Redesigning an antibody Fv against a bacterial AIG2-like domain protein

The target is a bacterial gamma-glutamylcyclotransferase AIG2-like domain-containing protein.

Target sequence: MRPELLFVYGTLRRGAGSRMHGLIARSGTFVGMATFQGLLYRIGTYPGAVASANPRHTVLGEIYRLRAPDFVFRRLDRYEGCGPGFGQDPEYARKRCPLTLASGEAVQAWIYLYIHHTEDLPLIPSGDFLHRSAR

Starting antibody Fv, heavy chain (HC) then light chain (LC), each numbered sequentially: VH: EVQLVESGGGLVQPGRSLTLSCGASGFTFSKYAMHWVRQAPGKGLEWVSGINYNGSYAGYADSVKGRFIISRDNAKNSLYLHMRSLTAEDTALYYCAKAKRLYNIYYGKFEYWGQGTLVTVSS VL: QSVLTQPPSVSAAPGQKVAISCSGSTSDDGRLDVSWYQQFPGTAPKLLLYDNSERASGIPDRFSGSKSGTSATLGITGLQTGDEAVYFCSTWDRIRRVGLFGGGTKLTVL

Structure prediction before any mutation:
């Protein structure tokens, strides 16, 4: 059993409008802002990140240290439509990945990565769900 | 021009089976999820079933689960609904609908609809 | 259980505006993604709006949509007699993997 850092970049972020952020805030401590090496896509009204080999591709998010990771992940896995009970064709997969803190320090954290096709999805060029490009 | 043409409706007795077809043209059929939506006379819309672009996953409303089977033939640009154990509650106009997004049923957003084919279940 | 509730009818005079509500809870209230359909008698439904507020191709900007919490709203300004139809909201329940429709709202233009 590992102590768990969680990286959130979408609707789970502070101020993004999901009640599930309250679960994270009550059950964890904010560590800091970080970036994930990836691309951010818009899936209707919510985002999905995919990993990228290009270090210029960044997704901005928040890292939380979870006090009760098993309790929180059971609920977040349901919210993201993955884990037991969603066995066929889940939309996201929870993976442990390297992130870069604002200090430049690398940390390992859990992230929900989008695993469906992105061919027809618009990119969020800023990599920041809460600072989407003007329309 | 996108066209969806349903066929195979008709009058059937309760307990019998019926297969609906939908012929598609004007788009790359094999890249899109497809759906059946029904409307009982004088009533609202009810989603019935959807199928992924390649047929790998199908979903069903609780009201039809275990009785209806959705399928597709991408070589023929055709969608099917195989209906068994029909009851009076299945009486409706059945629409074929094309999803707006590529590939998977999970997004809804029914961009194009056919004119529908009427199924009447009556003794 | 996920349910979308709409008023059964609304009415207003030509040139006025109207709002049609759609309220409900789904398994994923932070990612509610509402579409709106227009249906004239004897015809198939037509997509008006998707992603809560995006207009489908060819839909004039007097049709608008918004979302607040578990409630979505279709707004129609500059009402015309040709807008008289039934309007359905719809969403996808990502957890239960089913499509949902509201009961429909009949708009009468008097």
């Amino acid at each position: 059993m590992r102590p768990e850092l969680l990286f959130v970049y979408g609707t789970l972020r502070r101020g993004a409008g999901s009640r599930m952020h309250g679960l994270i805030a009550r059950s964890g401590t904010f560590v800091g802002m970080a970036t994930f090496q990836g691309l951010l896509y818009r899936i209707g009204t919510y985002p999905g990140a995919v990993a990228s080999a290009n270090p210029r591709h960044t997704v901005l998010g928040e890292i939380y240290r979870l006090r009760a990771p098993d309790f929180v992940f059971r609920r977040l896995d349901r919210y993201e439509g993955c884990g037991p009970g969603f066995g066929q064709d889940p939309e996201y997969a929870r993976k442990r990945c390297p992130l870069t803190l604002a200090s430049g320090e690398a940390v390992q954290a859990w992230i929900y990565l989008y695993i469906h096709h992105t061919e027809d999805l618009p990119l969020i060029p800023s990599g920041d769900f809460l600072h989407r490009s003007a329309r | 021009e996108v066209q969806l043409v349903e066929s195979g409706g008709g009058l059937v007795q309760p307990g019998r089976s019926l297969t609906l077809s939908c012929g598609a043209s004007g788009f790359t059929f094999s890249k899109y999820a497809m759906h059946w939506v029904r409307q009982a006379p004088g009533k609202g819309l009810e989603w019935v079933s959807g199928i992924n672009y390649n047929g790998s996953y199908a979903g069903y409303a609780d009201s039809v689960k275990g009785r209806f089977i959705i399928s597709r033939d991408n070589a023929k640009n055709s969608l099917y609904l195989h209906m068994r154990s029909l009851t009076a509650e299945d009486t409706a106009l059945y629409y074929c609908a094309k999803a707006k997004r590529l590939y998977n049923i999970y997004y809804g957003k029914f961009e194009y609809w056919g004119q529908g084919t009427l199924v009447t279940v009556s003794s | 259980q996920s349910v979308l509730t709409q008023p059964p009818s609304v009415s207003a005079a030509p040139g006025q505006k109207v709002a049609i509500s759609c309220s409900g809870s789904t398994s994923d209230d932070g990612r509610l993604d509402v579409s709106w359909y227009q249906q004239f008698p004897g015809t198939a439904p037509k997509l008006l709006l998707y992603d809560n507020s995006e207009r489908a191709s060819g839909i004039p900007d007097r049709f608008s949509g918004s979302k607040s919490g578990t409630s979505a709203t279709l707004g129609i300004t500059g009402l015309q007699t040709g807008d008289e139809a039934v309007y359905f909201c719809s969403t996808w329940d990502r957890i239960r993997r089913v499509g949902l429709f509201g009961g429909g709202t009949k708009l009468t233009v008097l």

Every structure here, and every change in binding, was computed, not measured.

The first candidate made three swaps in the starting design, the first incumbent: HC Tyr103His/Asn104Thr in CDR-H3 and LC Asp51His in CDR-L2. Tyr103 had packed on the target's His117 and Glu119 and hydrogen-bonded to Glu119, Asn104 had hydrogen-bonded to His116, and Asp51 had packed on Gly44. Predicted binding was unchanged, so the incumbent stayed. His103 kept only the packing on His117, Thr104 packed on His116 without the hydrogen bond, and His51 still sat on Gly44. The lost polar contacts may have been offset elsewhere, but the contacts don't settle it.

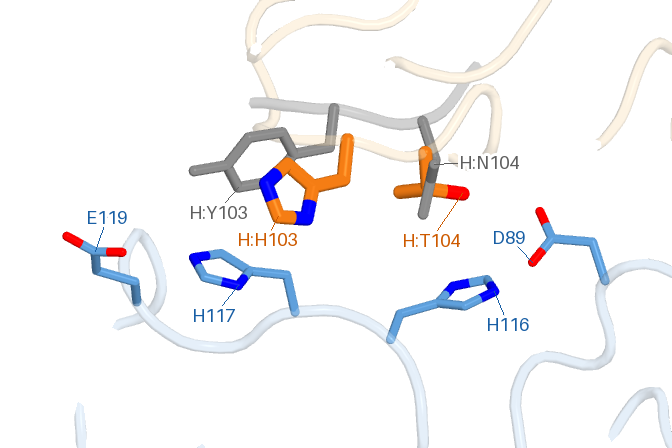
HC Tyr103His and Asn104Thr beside target residues Asp89, His116, His117 and Glu119, with the old side chains gray, the new ones orange and the target blue. Each close-up shows one of several predicted models, with close polar atoms joined by dashes; the text follows the consensus of the predictions, so the two can differ.

Next came HC Tyr107His in CDR-H3 with LC Gly30Ala in CDR-L1. Tyr107 had packed on the target's Ile43 and hydrogen-bonded to Tyr114, while Gly30, with no side chain, had made only slight contact with Thr11, Ser18 and Tyr79. The pair ranked better and became the new incumbent. His107 touched Ile43 and Glu91 only lightly, but Ala30 packed on Thr11, Gly17 and Ser18, and LC Asp33 gained contacts with Gly44 and Thr45. A small methyl group filling space by the light chain may have helped, though the two swaps can't be separated.

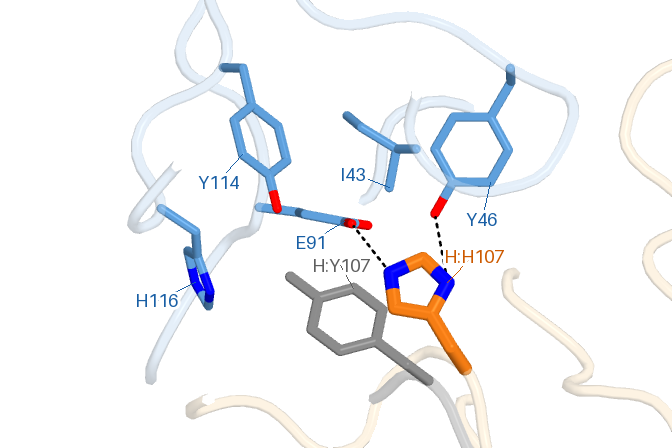
HC Tyr107His near target residues Ile43, Tyr46, Glu91, Tyr114 and His116.

A single swap followed in CDR-L3, LC Arg94Lys. Arg94 had packed on and hydrogen-bonded to the target's Tyr46 and formed a salt bridge with Glu91. Predicted binding was unchanged, and the incumbent stayed. Lys94 kept both contacts with Tyr46 but not the salt bridge. Keeping a positive charge close to Glu91 may be enough here.

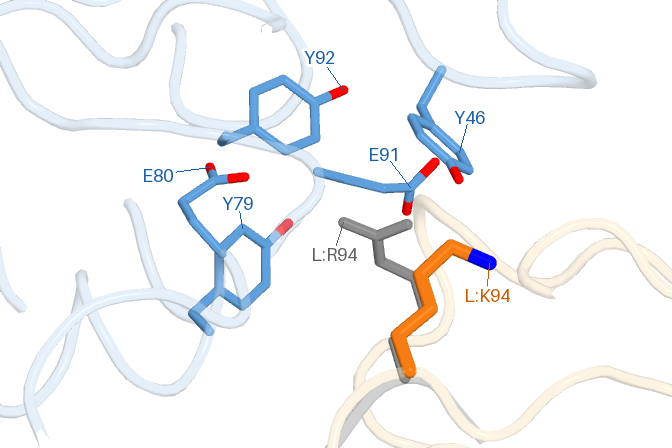
LC Arg94Lys near target residues Tyr46, Tyr79, Glu80, Glu91 and Tyr92.

Another CDR-L3 candidate was LC Arg97Glu. Arg97 had packed on the target's Phe86, and its side chain had hydrogen-bonded to the backbone of Asp89. The swap was inferior by the score and was dropped. Glu97 packed only on Gly87. A likely reason is that it gave up the hydrogen bond and put a negative charge near acidic Asp89.

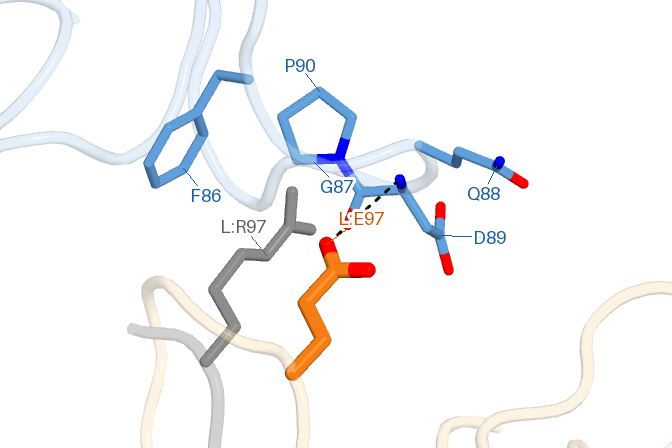
LC Arg97Glu near target residues Phe86, Gly87, Gln88, Asp89 and Pro90.

HC Tyr103Trp/Tyr106Arg changed two CDR-H3 tyrosines. Tyr103 had packed on His117 and Glu119 and hydrogen-bonded to Glu119; Tyr106 had hydrogen-bonded to Asp89 and packed on Asp89, Glu91 and His116. The result was a large predicted loss, and the incumbent stayed. Trp103 kept the packing but hydrogen-bonded to the backbone of His117 instead of to Glu119. Arg106 reached Glu91 and His116 but lost Asp89, and neighboring HC Arg101 and Leu102 lost contacts too. Tryptophan's bulk may have disturbed the loop, but the pair doesn't show which swap did the harm.

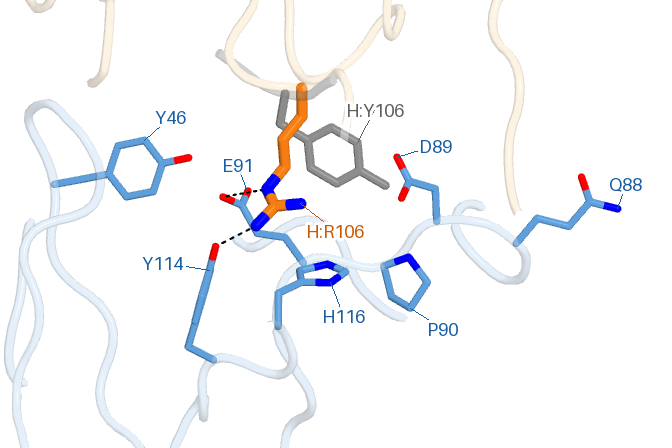
HC Tyr106Arg near target residues Tyr46, Gln88, Asp89, Pro90, Glu91, Tyr114 and His116.

The next candidate combined HC Tyr57Trp in CDR-H2 with LC Arg94Lys/Arg97Glu. Tyr57 had packed on Gln88 and Asp89; the two arginines had held Tyr46 and Glu91, and Phe86 and Asp89, as before. It ranked worse and was not kept. Trp57 packed on Asp89 alone, Lys94 kept the salt bridge with Glu91 but lost Tyr46, and Glu97 made only faint contact with Gly87 and Gln88. Since Arg94Lys alone had been neutral and Arg97Glu alone had been worse, the glutamate is the likelier culprit.

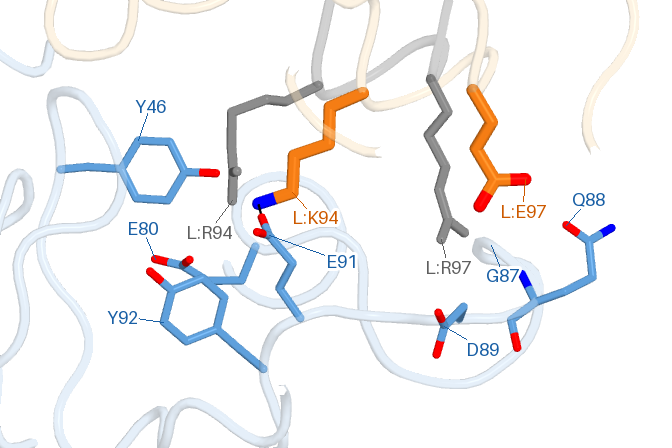
LC Arg94Lys and Arg97Glu near target residues Tyr46, Glu80, Gly87, Gln88, Asp89, Glu91 and Tyr92.

HC Tyr106Arg then joined LC Arg94Lys/Arg97Glu, replacing the same tyrosine on Asp89, Glu91 and His116 and the same two arginines. Predicted binding was reduced, leaving the incumbent in place. Arg106 bonded to the backbone of Asp89 and formed a salt bridge with Glu91, and Lys94 kept all of Arg94's contacts. Glu97 again had little hold on the target, which fits its result alone.

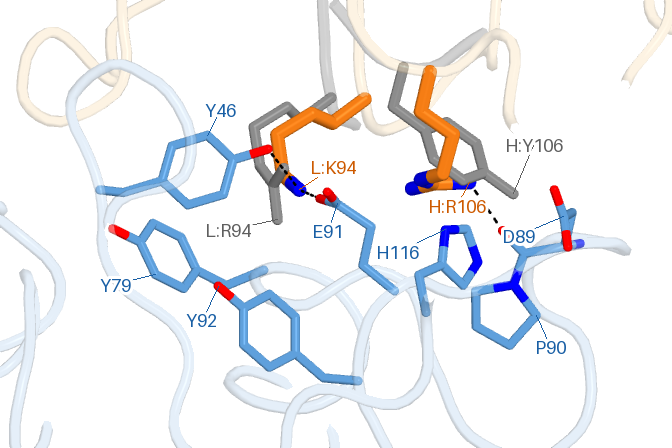
HC Tyr106Arg and LC Arg94Lys near target residues Tyr46, Tyr79, Asp89, Pro90, Glu91, Tyr92 and His116.

HC Tyr57Trp/LC Arg97Glu paired the CDR-H2 swap with the CDR-L3 one, replacing the tyrosine on Gln88 and Asp89 and the arginine on Phe86 and Asp89. This pair was predicted to weaken binding, and the incumbent stayed. Trp57 kept Tyr57's packing, while Glu97 only grazed Gly87. The charge reversal is again the likelier problem.

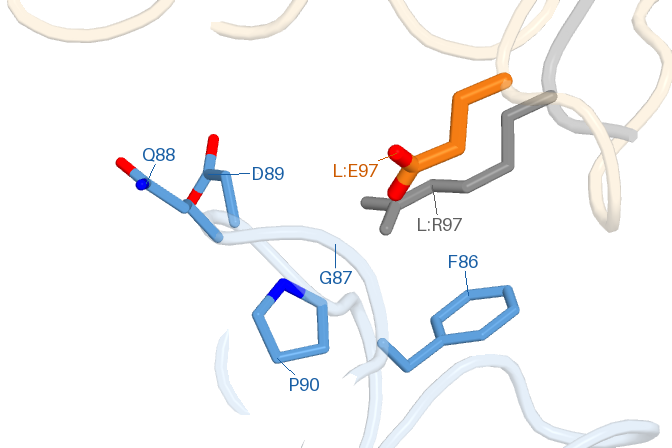
LC Arg97Glu near target residues Phe86, Gly87, Gln88, Asp89 and Pro90.

In CDR-L1, LC Asp33Ala removed an acidic side chain that had packed on Gly44 and Thr45 and hydrogen-bonded to Thr45. By the score it was superior, and it became the new incumbent. Ala33 still packed on Thr45, and LC Arg31 gained a backbone hydrogen bond to that residue. The contact list alone wouldn't predict a gain; perhaps burying a charge cost more than its hydrogen bonds returned.

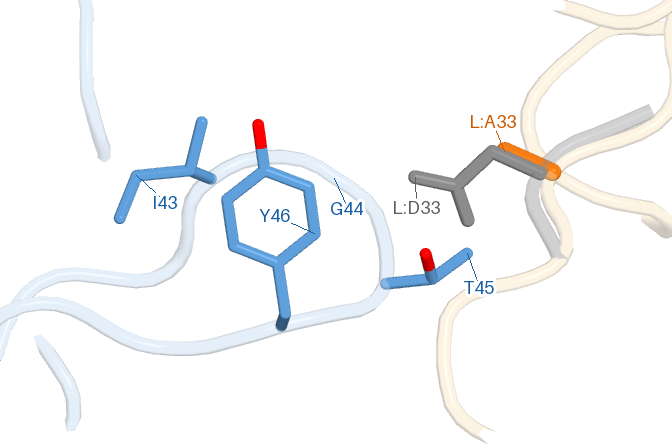
LC Asp33Ala near target residues Ile43, Gly44, Thr45 and Tyr46.

LC Arg31Lys/Leu32Val/Arg97Asp came next. Arg31, in CDR-L1, had packed on Thr11, Tyr46 and Tyr79, hydrogen-bonded to Tyr79 and formed a salt bridge with Glu80, besides its backbone bond to Thr45. Leu32 had made slight contact with Thr45, and Arg97 had hydrogen-bonded to the backbone of Phe86 and Asp89. Predicted binding fell sharply, and the incumbent stayed. Lys31 kept the packing and salt bridge but fewer hydrogen bonds, while Val32 and Asp97 had no steady contact. An acid at position 97 may again have been unwelcome near Asp89, though the three swaps weren't separated.

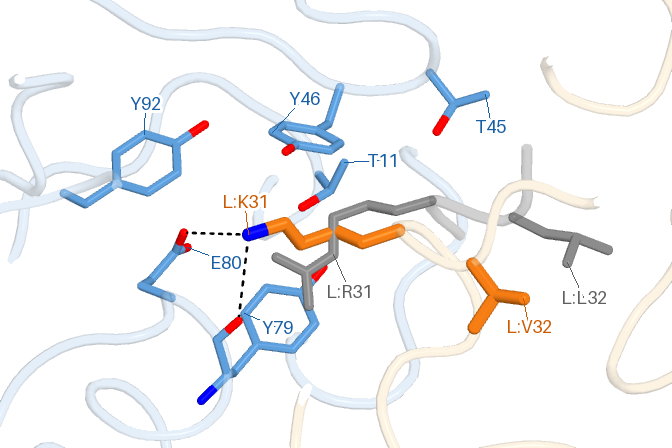
LC Arg31Lys and Leu32Val near target residues Thr11, Thr45, Tyr46, Tyr79, Glu80 and Tyr92.

HC Tyr106Arg/LC Arg94Lys was then tried without any change at LC position 97. The old residues were the tyrosine on Asp89, Glu91 and His116 and the arginine on Tyr46 and Glu91. The candidate matched the incumbent, which stayed. Arg106 formed a salt bridge with Asp89 and still reached Glu91 and His116, and Lys94 kept its predecessor's contacts. New charge pairing may have made up for the lost tyrosine.

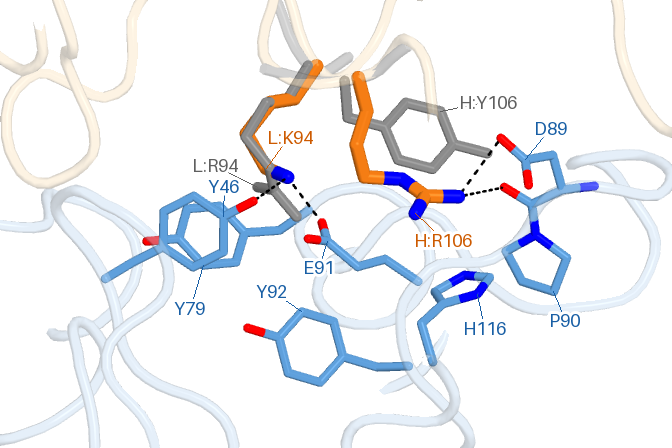
HC Tyr106Arg and LC Arg94Lys near target residues Tyr46, Tyr79, Asp89, Pro90, Glu91, Tyr92 and His116.

HC Tyr103Thr/LC Ala33His replaced the tyrosine on His117 and Glu119 and the alanine packed on Thr45. It ranked far worse and went no further. Thr103 touched only His117, and His33 still packed on Thr45. Threonine lacks tyrosine's aromatic ring, which may explain part of the loss, but the histidine can't be cleared.

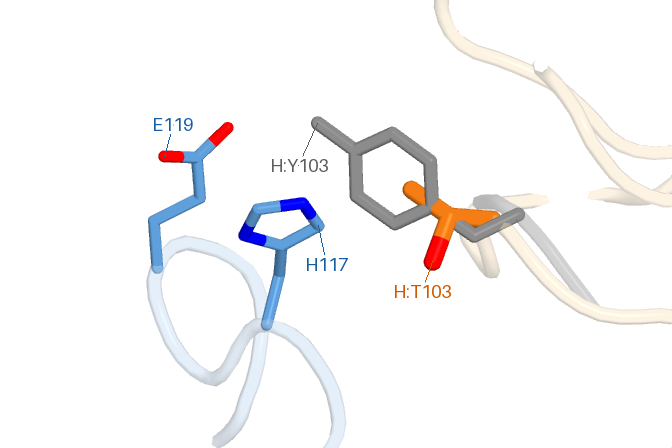
HC Tyr103Thr near target residues His117 and Glu119.

HC Tyr53Arg/Tyr103Phe came with LC Ala30Leu. Tyr53, in CDR-H2, had made faint contact with His117; Tyr103 had its usual hold on His117 and Glu119; Ala30 had packed on Thr11, Gly17 and Ser18. The trio brought a large predicted loss, and the incumbent stayed. Arg53 touched nothing steadily, Phe103 kept the packing but not the hydrogen bond to Glu119, and Leu30 kept alanine's packing while LC Arg31 lost contacts with Thr11 and Tyr79. Leucine's extra size may have displaced Arg31, but no single swap can be blamed.

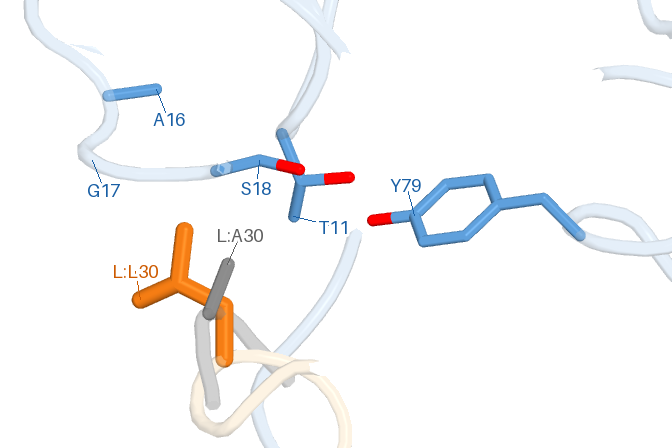
LC Ala30Leu near target residues Thr11, Ala16, Gly17, Ser18 and Tyr79.

HC Asn104Phe/LC Arg31Thr/Arg97Lys changed an asparagine that had hydrogen-bonded to and packed on His116, plus the arginines serving Tyr79 and Glu80, and Phe86 and Asp89. This was far inferior by the score, so the incumbent stayed. Phe104 still packed on His116, but Thr31 lost Tyr79 and Glu80, and Lys97 made only light contact with Gly81 and Phe86. Threonine is short and uncharged, so it cannot replace the salt bridge, a probable contributor among the three.

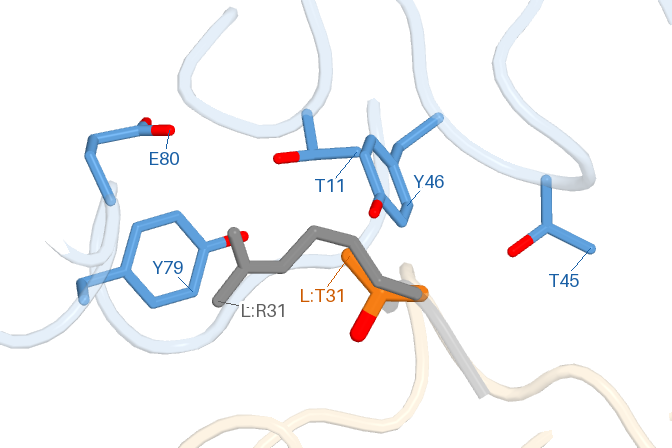
LC Arg31Thr near target residues Thr11, Thr45, Tyr46, Tyr79 and Glu80.

HC Tyr106Arg/LC Arg31Asn again replaced the tyrosine on Asp89, Glu91 and His116 and the arginine on Tyr79 and Glu80. It was predicted to weaken binding greatly, and the incumbent stayed. Arg106 shifted to Glu91 and the backbone of Tyr79 and Glu80, while Asn31 kept only Thr11 and one hydrogen bond to Tyr79. Losing Arg31's charge beside Glu80 probably hurt, since Tyr106Arg had been neutral alongside Arg94Lys.

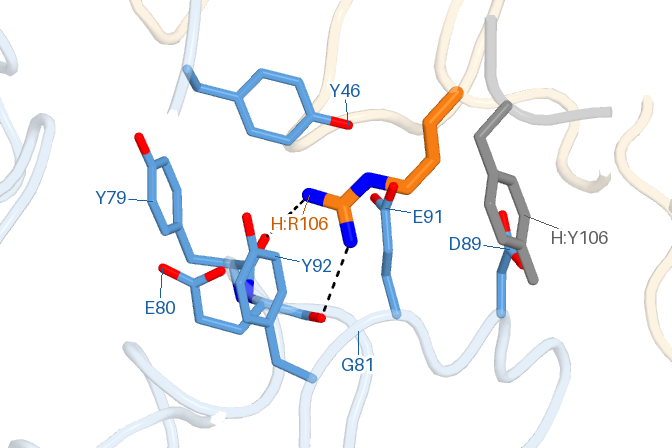
HC Tyr106Arg near target residues Tyr46, Tyr79, Glu80, Gly81, Asp89, Glu91 and Tyr92.

HC Tyr53Ile/Tyr57Trp/Tyr106His changed three heavy-chain tyrosines: one in faint contact with His117, one packed on Asp89, and one bonded to Asp89 and packed on Asp89, Glu91 and His116. The trio gave a predicted gain and became the new incumbent. Ile53 had no steady contact, Trp57 packed on Gln88 and Asp89, and His106 kept a hydrogen bond to the backbone of Asp89 and packing on Glu91. HC Asn52 now bonded to Asp89, and Asn104 turned from His116 to Glu91. Tryptophan's larger aromatic surface may have contributed, but the credit can't be divided.

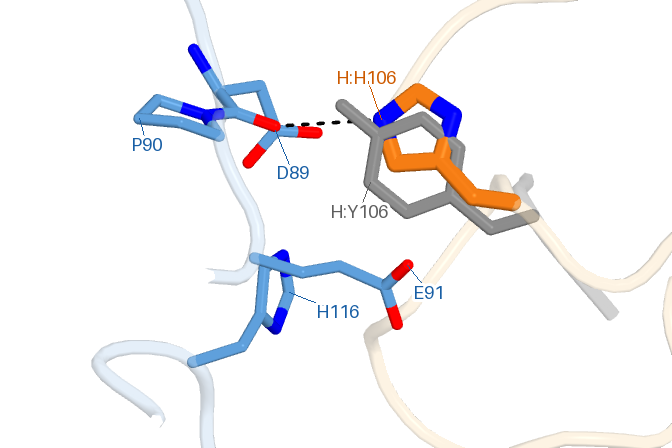
HC Tyr106His near target residues Asp89, Pro90, Glu91 and His116.

HC Asn104Gly removed a CDR-H3 side chain that had hydrogen-bonded to Glu91 and Tyr114 and packed on Glu91 and His116. Predicted binding was unchanged, and the incumbent was kept. Gly104 had no steady contact, and HC His107 lost hydrogen bonds to Tyr46 and Glu91, while HC Arg101 gained one to Tyr114. Asparagine's polar contacts may therefore add little overall.

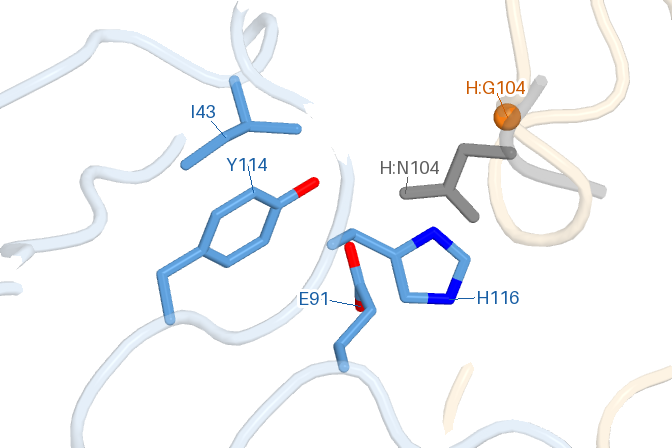
HC Asn104Gly near target residues Ile43, Glu91, Tyr114 and His116.

That was the last candidate. The overall best design carries HC Tyr53Ile/Tyr57Trp/Tyr106His/Tyr107His and LC Gly30Ala/Asp33Ala, and it ranked far better than the start by prediction.

Final antibody Fv: VH: EVQLVESGGGLVQPGRSLTLSCGASGFTFSKYAMHWVRQAPGKGLEWVSGININGSWAGYADSVKGRFIISRDNAKNSLYLHMRSLTAEDTALYYCAKAKRLYNIHHGKFEYWGQGTLVTVSS VL: QSVLTQPPSVSAAPGQKVAISCSGSTSDDARLAVSWYQQFPGTAPKLLLYDNSERASGIPDRFSGSKSGTSATLGITGLQTGDEAVYFCSTWDRIRRVGLFGGGTKLTVL

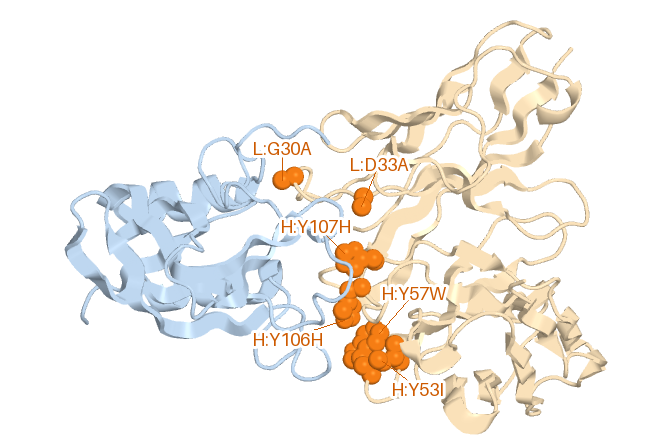
The whole final complex, with the target pale blue, the binder pale orange and the side chains that differ from the start shown as orange spheres.

What does this target want from a binder? The predictions favor positive charge on the light chain, facing an acidic patch. At LC position 31, arginine spans Tyr46, Tyr79 and Glu80; lysine, threonine and asparagine all appeared in much weaker candidates, though always with other swaps. At LC position 97, keep arginine and avoid acids: glutamate was worse alone, and lysine remains unresolved. At LC position 94, arginine or lysine serves equally well beside Tyr46 and Glu91.

Small side chains suit the rest of CDR-L1. Alanine at LC position 33 was better than aspartate on its own, and alanine at position 30 fits near Thr11, Gly17 and Ser18, although its benefit arrived together with HC Tyr107His. Larger replacements at both positions appeared only in poor combinations.

On the heavy chain, tyrosine at position 103 is the safest choice against His117 and Glu119. Histidine was tolerated in one combination, while tryptophan, threonine and phenylalanine all came in much weaker ones. Tryptophan at position 57 and histidine at 106 are favored as part of a set, near Gln88, Asp89 and Glu91; arginine at 106 gave mixed results that depended on its partners. Position 104 looks permissive, since glycine cost nothing there, though phenylalanine came in a poor trio.